The target was a DUF3077 domain-containing protein from Pseudomonadota.

Target sequence: MSATRLRTQAQEFGYSSGQALFSVNKGFDMIDALEHASSLLDIASKLTLNVACETAGSNEAHAAQHLSEMAKALVDACIGGAIAGKGGAQ

Starting minibinder: MSEEIIEAMEKIIDDFDDDDDDDVFALKFLDKLREFLNTDPDDQEYLLKLQKIAAKFIRKIRRKRRKK

This is the structural model for those sequences.
């Protein structure tokens, strides 16, 4: 009980016509998942800077948006896992 | 708006005590992080600030895990 660490819950994202194209897998350590989200945000910030400096174009802007969406999905998966783990009824 | 959320996340990290429950601490931080991401930040400055705050949170939790 006291040694249990938070794990991700499955989190769907990337919707097309009401169906998710992607999902974060459940059961990954929360801190590992957040480390990946941090890496994605680092890349997104660099791409966004290059677009702002006009050394990159719309492809890089769209990539930054996708990376940010993935980071948000990882965060949502961690929150979902934390809520499920704190349900208490089980 | 975004600056206020960042300040709240930094305060959560700074207030964290080694005696605090890791799950409660993580949930508080994650809730604010989600709030920030829901503003759909597309500004390089805010994305960079967010990444630095997430890295600080990760380092603090990993340090605590190594000690006990």
């Amino acid at each position: 009980m006291s040694a249990t660490r938070l794990r991700t819950q499955a989190q769907e994202f990337g919707y097309s016509s009401g169906q998710a194209l992607f999902s974060v897998n459940k059961g990954f350590d929360m801190i590992d998942a957040l480390e990946h989200a941090s890496s994605l945000l680092d890349i997104a910030s660099k791409l966004t800077l290059n677009v702002a400096c006009e050394t990159a174009g719309s492809n890089e802007a769209h990539a930054a948006q996708h990376l940010s969406e993935m980071a948000k999905a990882l965060v949502d998966a961690c929150i979902g896992g934390a809520i499920a783990g704190k349900g208490g009824a089980q | 708006m975004s600056e206020e959320i960042i300040e709240a996340m930094e305060k959560i990290i700074d207030d964290f005590d080694d005696d605090d429950d890791d799950d409660v601490f993580a949930l508080k931080f994650l809730d604010k992080l989600r709030e920030f991401l829901n503003t759909d930040p597309d500004d390089q400055e805010y994305l960079l600030k967010l990444q630095k705050i997430a890295a600080k949170f990760i380092r603090k939790i990993r340090r605590k895990r190594r000690k006990k």

All structures and binding effects here were computed, not measured, and may be mistaken.

The first step, Ile58Arg/Arg62Tyr, greatly reduced predicted binding. In the starting design, Ile58 on the binder's third helix lay against target Leu34 and Glu35, while Arg62 touched target Ile31 and formed salt bridges with Asp32 and Glu35. The variant could not be placed reliably on the target. Adding charge at a packed position and removing it beside two acids were both plausible causes, and the starting design remained the parent.

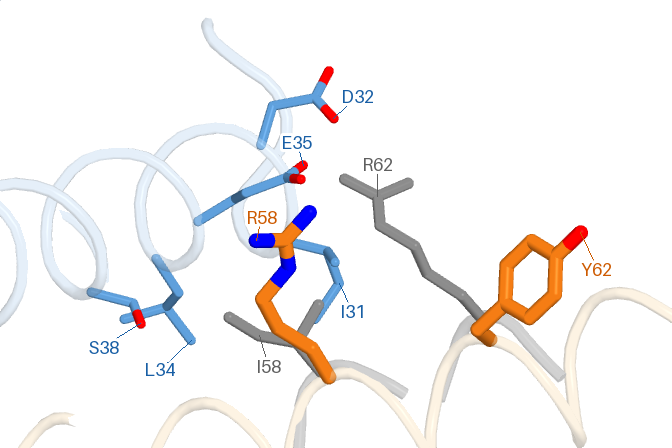
Ile58Arg/Arg62Tyr laid onto the parent's pose near target Ile31, Asp32, Leu34 and Glu35, with old side chains gray, new ones orange and target residues blue. Dashes in these pictures mark polar contacts in a single prediction; the text goes by what most predictions agree on, which may be fewer bonds.

Leu30Gln, in the second helix, was predicted to be very harmful. The leucine had nestled among target Leu34, Cys78 and Ile79, and with glutamine no convincing complex emerged. Since the two side chains are similar in size, the likely problem was a polar amide in a hydrophobic patch.

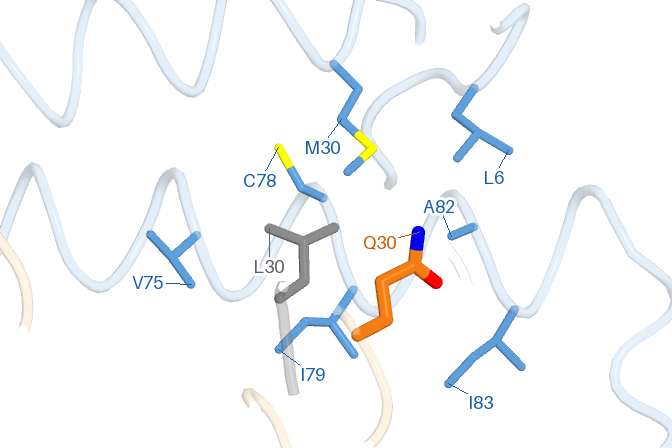
Leu30Gln near target Met30, Val75, Cys78 and Ile79.

With Ala26Asp/Gln51Leu, predicted affinity decreased sharply. Binder Ala26 had touched target Met30, and binder Gln51 had hydrogen-bonded to target Ser38 while resting on Leu41 and Asp42. The variant's placement was uncertain. Either a charge beside the methionine or the loss of a hydrogen-bonding group could have been responsible.

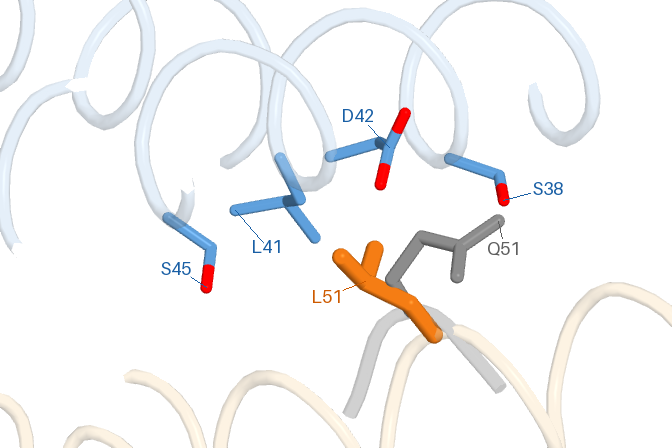
Gln51Leu with target Ser38, Leu41, Asp42 and Ser45.

Leu33Asp also caused a large drop in predicted affinity. This second-helix leucine had covered target Val75, and the aspartate variant had no dependable binding mode. A carboxylate is costly to remove from water, and a valine probably offered it nothing in return.

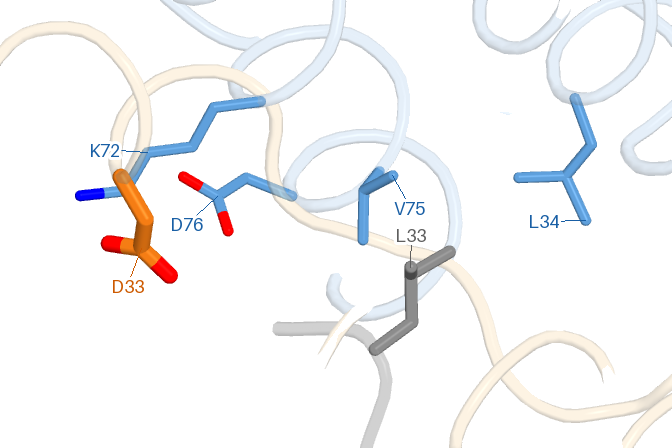
Leu33Asp laid onto the parent's pose near target Leu34, Lys72, Val75 and Asp76.

Gln44Ala/Lys68Gln improved predicted binding and became the parent. Ala44, in the third helix, kept the glutamine's contacts with target Thr48 and Leu49 and added a backbone hydrogen bond to target Ser45. At the binder's C-terminus, Gln68 grazed target Ser2, whereas the lysine had had no regular partner. Binder Arg65 lost its packing against target Ile31. A closer approach by the small alanine may have helped, but neither swap was tested alone.

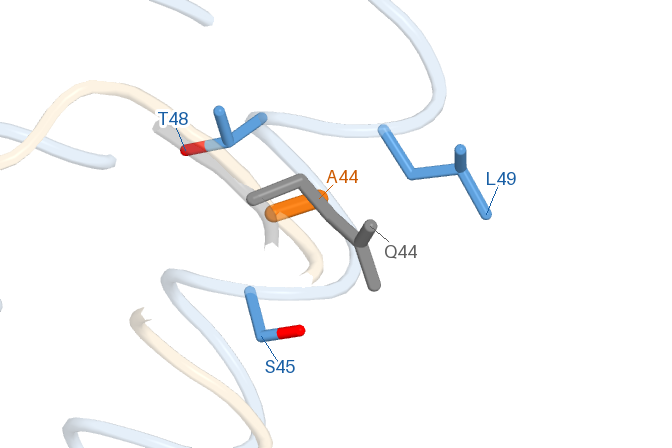
Gln44Ala beside target Ser45, Thr48 and Leu49.

Predicted binding was essentially unchanged by Asp40Gly/Ile61Met, and the pair was not kept. Glycine removed a salt bridge from a binder loop to target Lys72, while methionine sat against target Ile31 as isoleucine had. Either the bridge was worth little or the swaps offset each other.

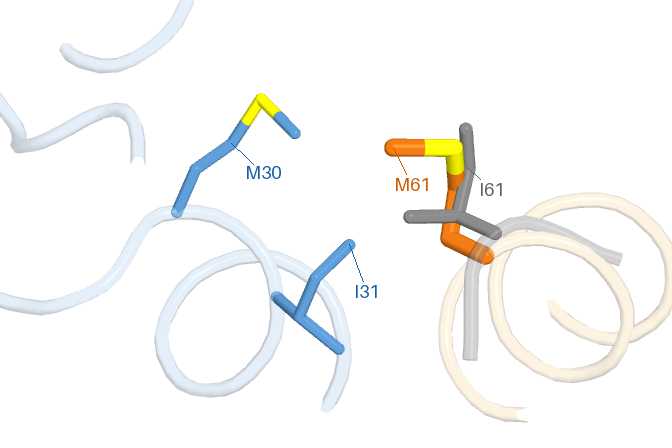
Ile61Met beside target Met30 and Ile31.

The next step, Leu48Gln/Gln51Lys, was predicted to be harmless but brought no gain, so the parent stayed. Binder Leu48 had only skimmed target Asp42 and Ser45; glutamine hydrogen-bonded to the former and packed against the latter. Lys51 made a salt bridge with target Asp42 but gave up the contacts with Ser38 and Leu41. The new polar interactions apparently about balanced what was lost.

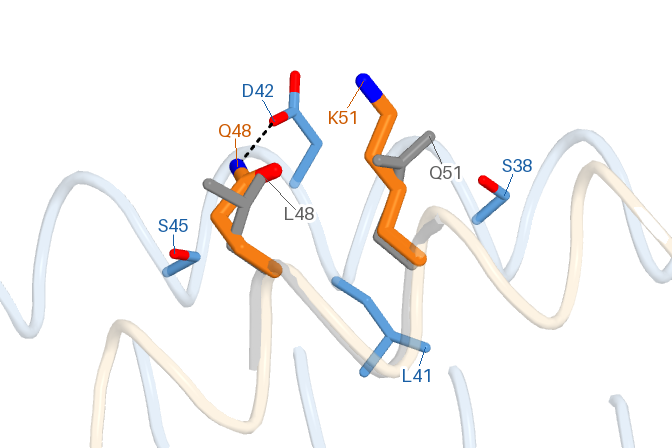
Leu48Gln/Gln51Lys facing target Ser38, Leu41, Asp42 and Ser45.

Leu27Ile left predicted affinity about where it was and was set aside. In the second helix, leucine had reached target Ala82 and Lys86, and its isomer reached only Ala82. The contact with Lys86 therefore seemed dispensable.

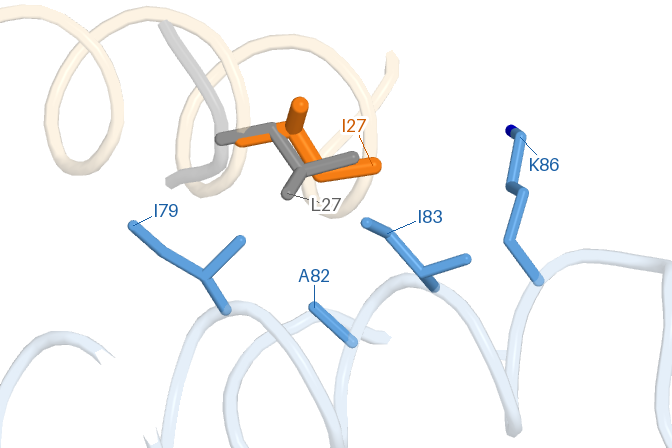
Leu27Ile near target Ile79, Ala82, Ile83 and Lys86.

Gln51Met reduced predicted binding. Methionine retained the contact with target Asp42 but lost the glutamine's hydrogen bond to Ser38 and its packing against Ser38 and Leu41. Together with the tolerated lysine and the harmful pair that included leucine, this suggested that the position preferred a polar tip between the target's serine and aspartate.

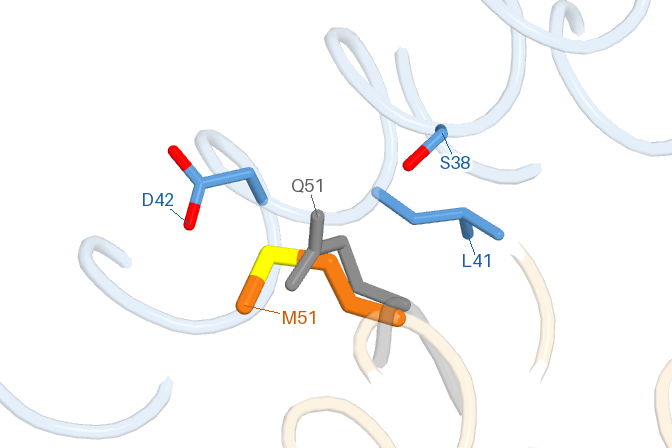
Gln51Met with target Ser38, Leu41 and Asp42.

With Ala54Leu, predicted affinity increased greatly, and the swap was carried forward. The alanine, midway along the third helix, had made no lasting contact with the target, whereas leucine reached target Ala37 and Ser38. The larger hydrophobic side chain probably filled empty space between the helices. Elsewhere, binder Asp22 and Ile61 gained contacts with target Ser2 and Thr4 respectively, and binder Ala26 parted from target Met30.

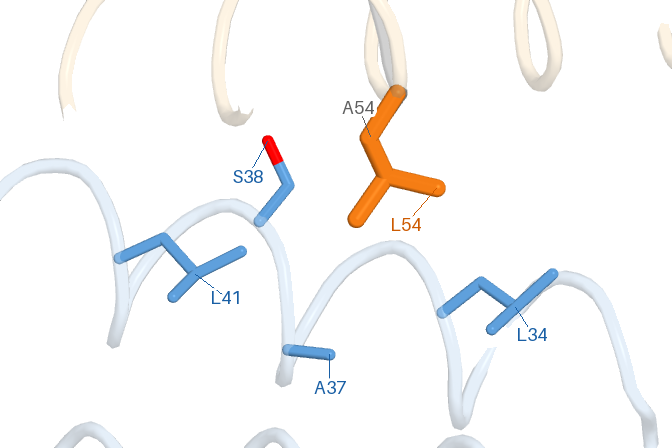
Ala54Leu among target Leu34, Ala37, Ser38 and Leu41.

Asp22Pro made no appreciable difference to predicted binding and was not adopted. The aspartate had leaned on target Ser2 and Ala3. Proline only brushed Ala3, though neighbouring binder Asp23 gained packing there. The target's N-terminal loop seemed to ask little of position 22.

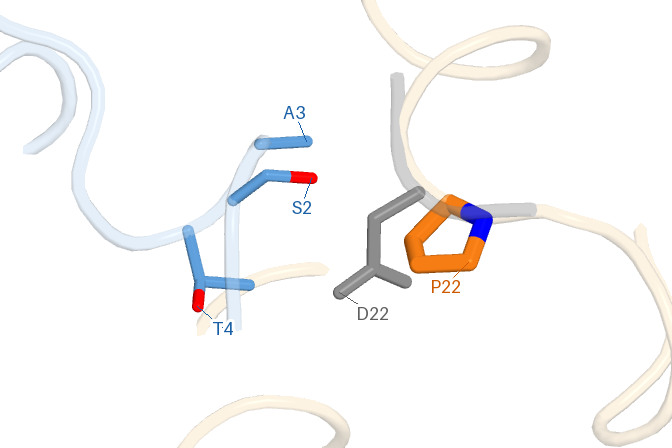
Asp22Pro beside target Ser2, Ala3 and Thr4.

Leu37Asn/Ile58Asp was predicted to be harmful. Binder Leu37 had rested on target Lys72, while asparagine made only glancing contact with target Asp76 and Ile79. Asp58 exchanged the isoleucine's packing against target Leu34 and Glu35 for a negative charge close to that glutamate. The binder shifted and lost contacts with target Ser2 and Ala3. Repulsion and lost hydrophobic packing were likely causes, though each swap's share was unknown.

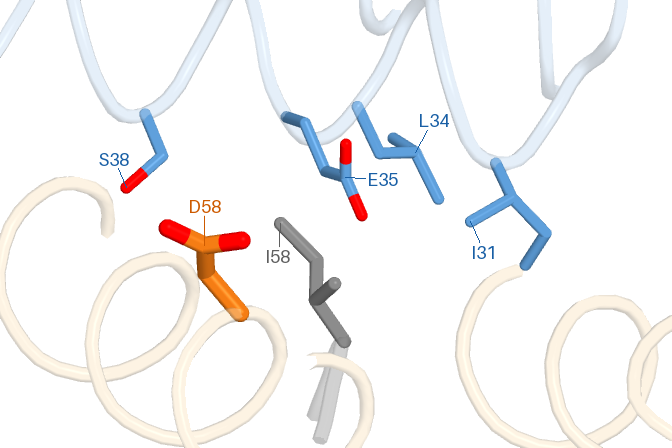
Ile58Asp near target Ile31, Leu34, Glu35 and Ser38.

Predicted affinity fell steeply with Leu30Ala/Ala44Val. Binder Ala30 still touched target Leu34 and Ile79 but no longer reached Cys78, and binder Val44 kept target Leu49 but lost Thr48. Contacts with target Ser2 and Ala3 disappeared too. The result fitted a need for a large hydrophobic residue at position 30, as Leu30Gln had suggested, although the branched valine may also have fitted poorly.

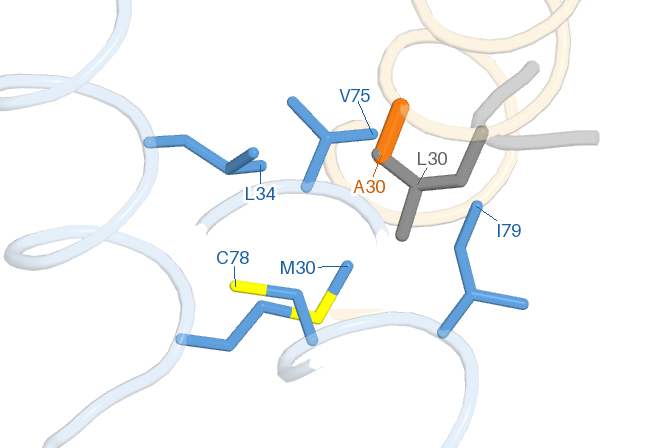
Leu30Ala among target Leu34, Val75, Cys78 and Ile79.

Asn38Ser/Ala55Asp was predicted to be helpful and gave the next parent. Binder position 38 made only faint contact with target Lys72 before and after. On the third helix, Asp55 turned the alanine's marginal contact with target Ser38 into a hydrogen bond. That bond was a plausible source of the gain, though the swaps were not separated. The improvement came despite the loss of the salt bridge between binder Asp40 and target Lys72.

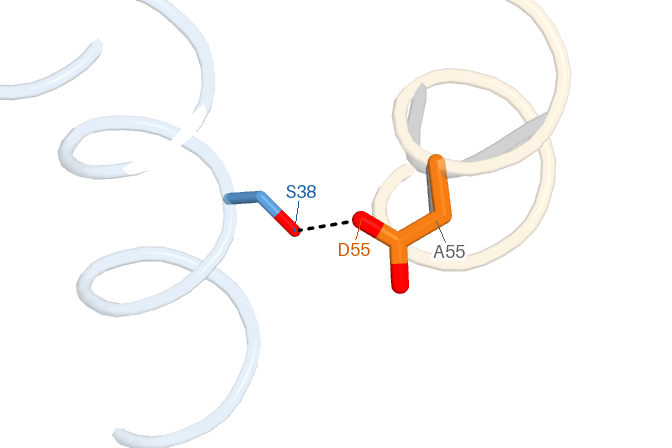
Ala55Asp opposite target Ser38.

Asp22Trp/Ile61Met increased predicted affinity, and both swaps were kept. In this parent Asp22 had no persistent target contact, and tryptophan just grazed target Ala3. Met61 kept the isoleucine's contact with target Ile31 and extended to Ala3 and Thr4. Binder Arg62 also gained a salt bridge to target Asp32, and binder Lys64 a contact with target Thr4. Methionine had brought no net gain alongside Asp40Gly, so any benefit from its reach may have depended on the surrounding swaps.

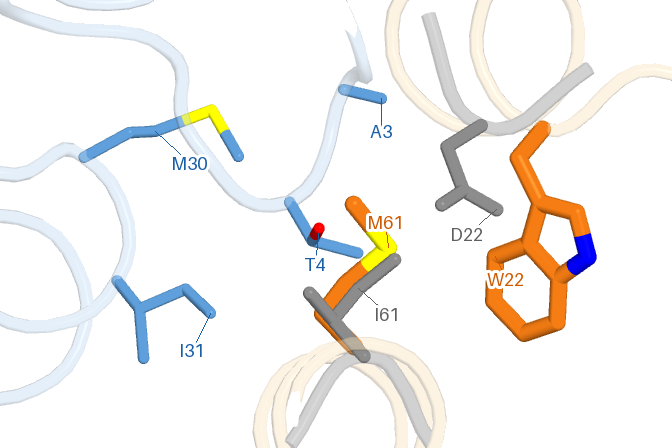
Asp22Trp/Ile61Met with target Ala3, Thr4, Met30 and Ile31.

Predicted binding was reduced by Ser38Asn/Asp55Tyr. Restoring asparagine at binder position 38 left the faint contact with target Lys72 as it was. Tyr55 lost the aspartate's hydrogen bond to target Ser38 and found no stable contact in its place. This pointed toward position 55, without excluding an effect of the reversion.

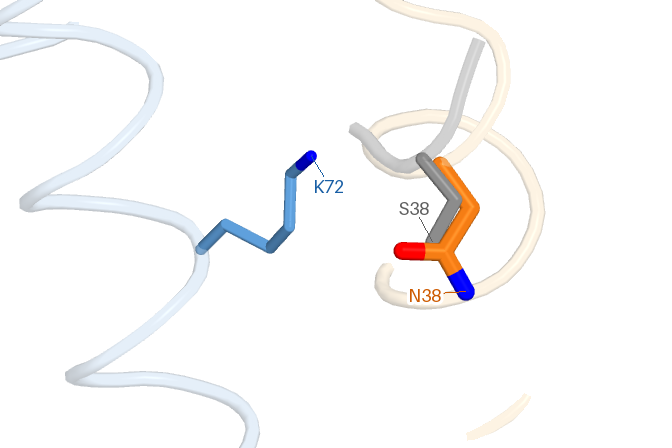
Binder swap Ser38Asn near target Lys72.

After Val24Ser/Gln51Lys, predicted binding was about the same, and the parent was retained. Binder position 24 had no consistent target contact with either side chain. Lys51 lost the hydrogen bond to target Ser38 but still lay against Ser38, Leu41 and Asp42. That bond thus appeared replaceable when a long polar side chain preserved the packing.

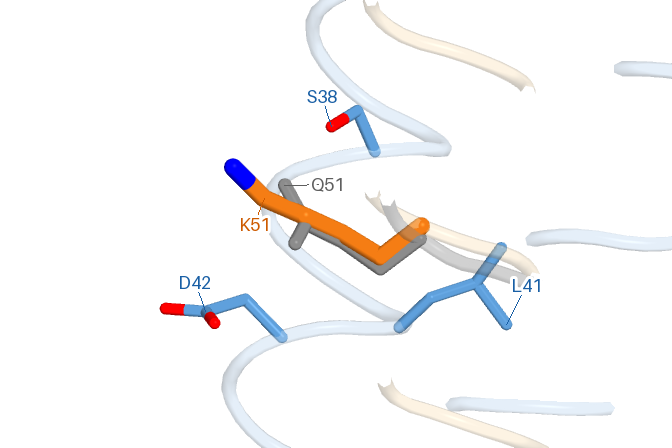
Gln51Lys against target Ser38, Leu41 and Asp42.

Asp55Ile/Gln68Phe decreased predicted affinity. Ile55 touched target Ser38 but could not hydrogen-bond to it as aspartate had. The binder's terminal Gln68 had by then formed hydrogen bonds with target Ser2 and Thr4, whereas phenylalanine settled on no target residue. Both swaps removed polar interactions, and either loss could have accounted for the decline.

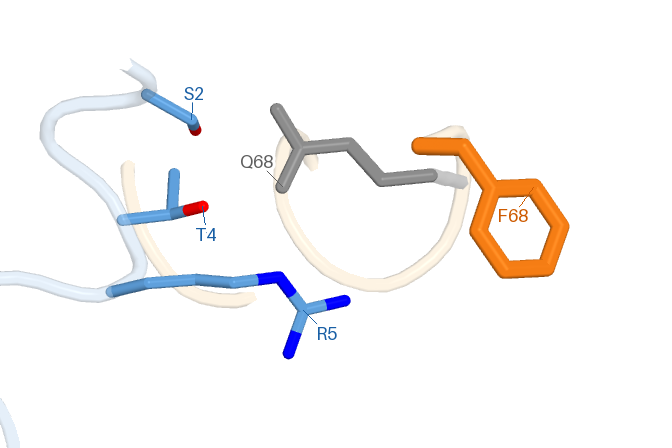
Gln68Phe near target Ser2, Thr4 and Arg5.

The best design overall carried Asp22Trp/Asn38Ser/Gln44Ala/Ala54Leu/Ala55Asp/Ile61Met/Lys68Gln. Its predicted binding was greatly improved over the start, and its interface was modelled with confidence.

Final sequence: MSEEIIEAMEKIIDDFDDDDDWDVFALKFLDKLREFLSTDPDDAEYLLKLQKILDKFIRKMRRKRRKQ

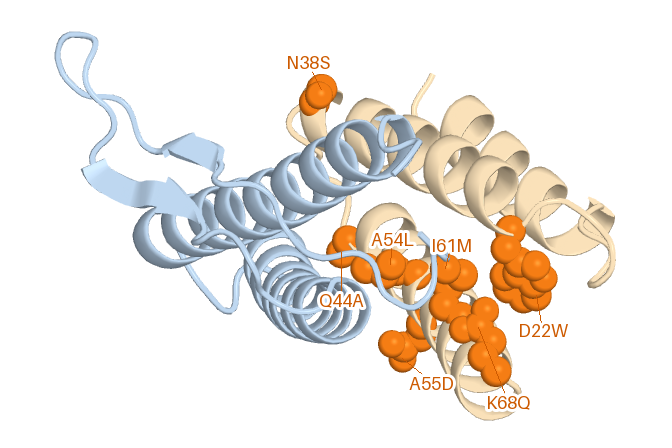
The final complex, with the target pale blue, the binder pale orange and side chains that differ from the start as orange spheres.

Against this target, the predictions favored a hydrophobic face built from two binder helices. On the second helix, Leu30 covered target Leu34 and Ile79, and Leu33 covered target Val75. On the third, Leu47, Leu50, Phe57 and Ile58 followed the target helix that runs through Leu34, Leu41 and Thr48. Leucine at binder position 54, reaching target Ala37 and Ser38, gave the only gain traced to a single swap.

Around that core, the predictions favored polar partners: glutamine or lysine at binder position 51 near target Asp42, and aspartate at 55 for target Ser38. Binder Arg62 and Arg65 paired with the target's acidic Asp29, Asp32 and Glu35. A small residue at binder position 44, methionine at 61 and glutamine at 68 also belonged to improved designs, although, like Asp55, each arrived with a second swap.

The predictions disfavored polar or charged replacements for binder Leu30 and Leu33, and methionine at 51. On the less direct evidence of paired swaps, they also argued against shrinking position 30, placing either charge at 58, and putting bulky hydrophobic or aromatic residues at 55 and 68.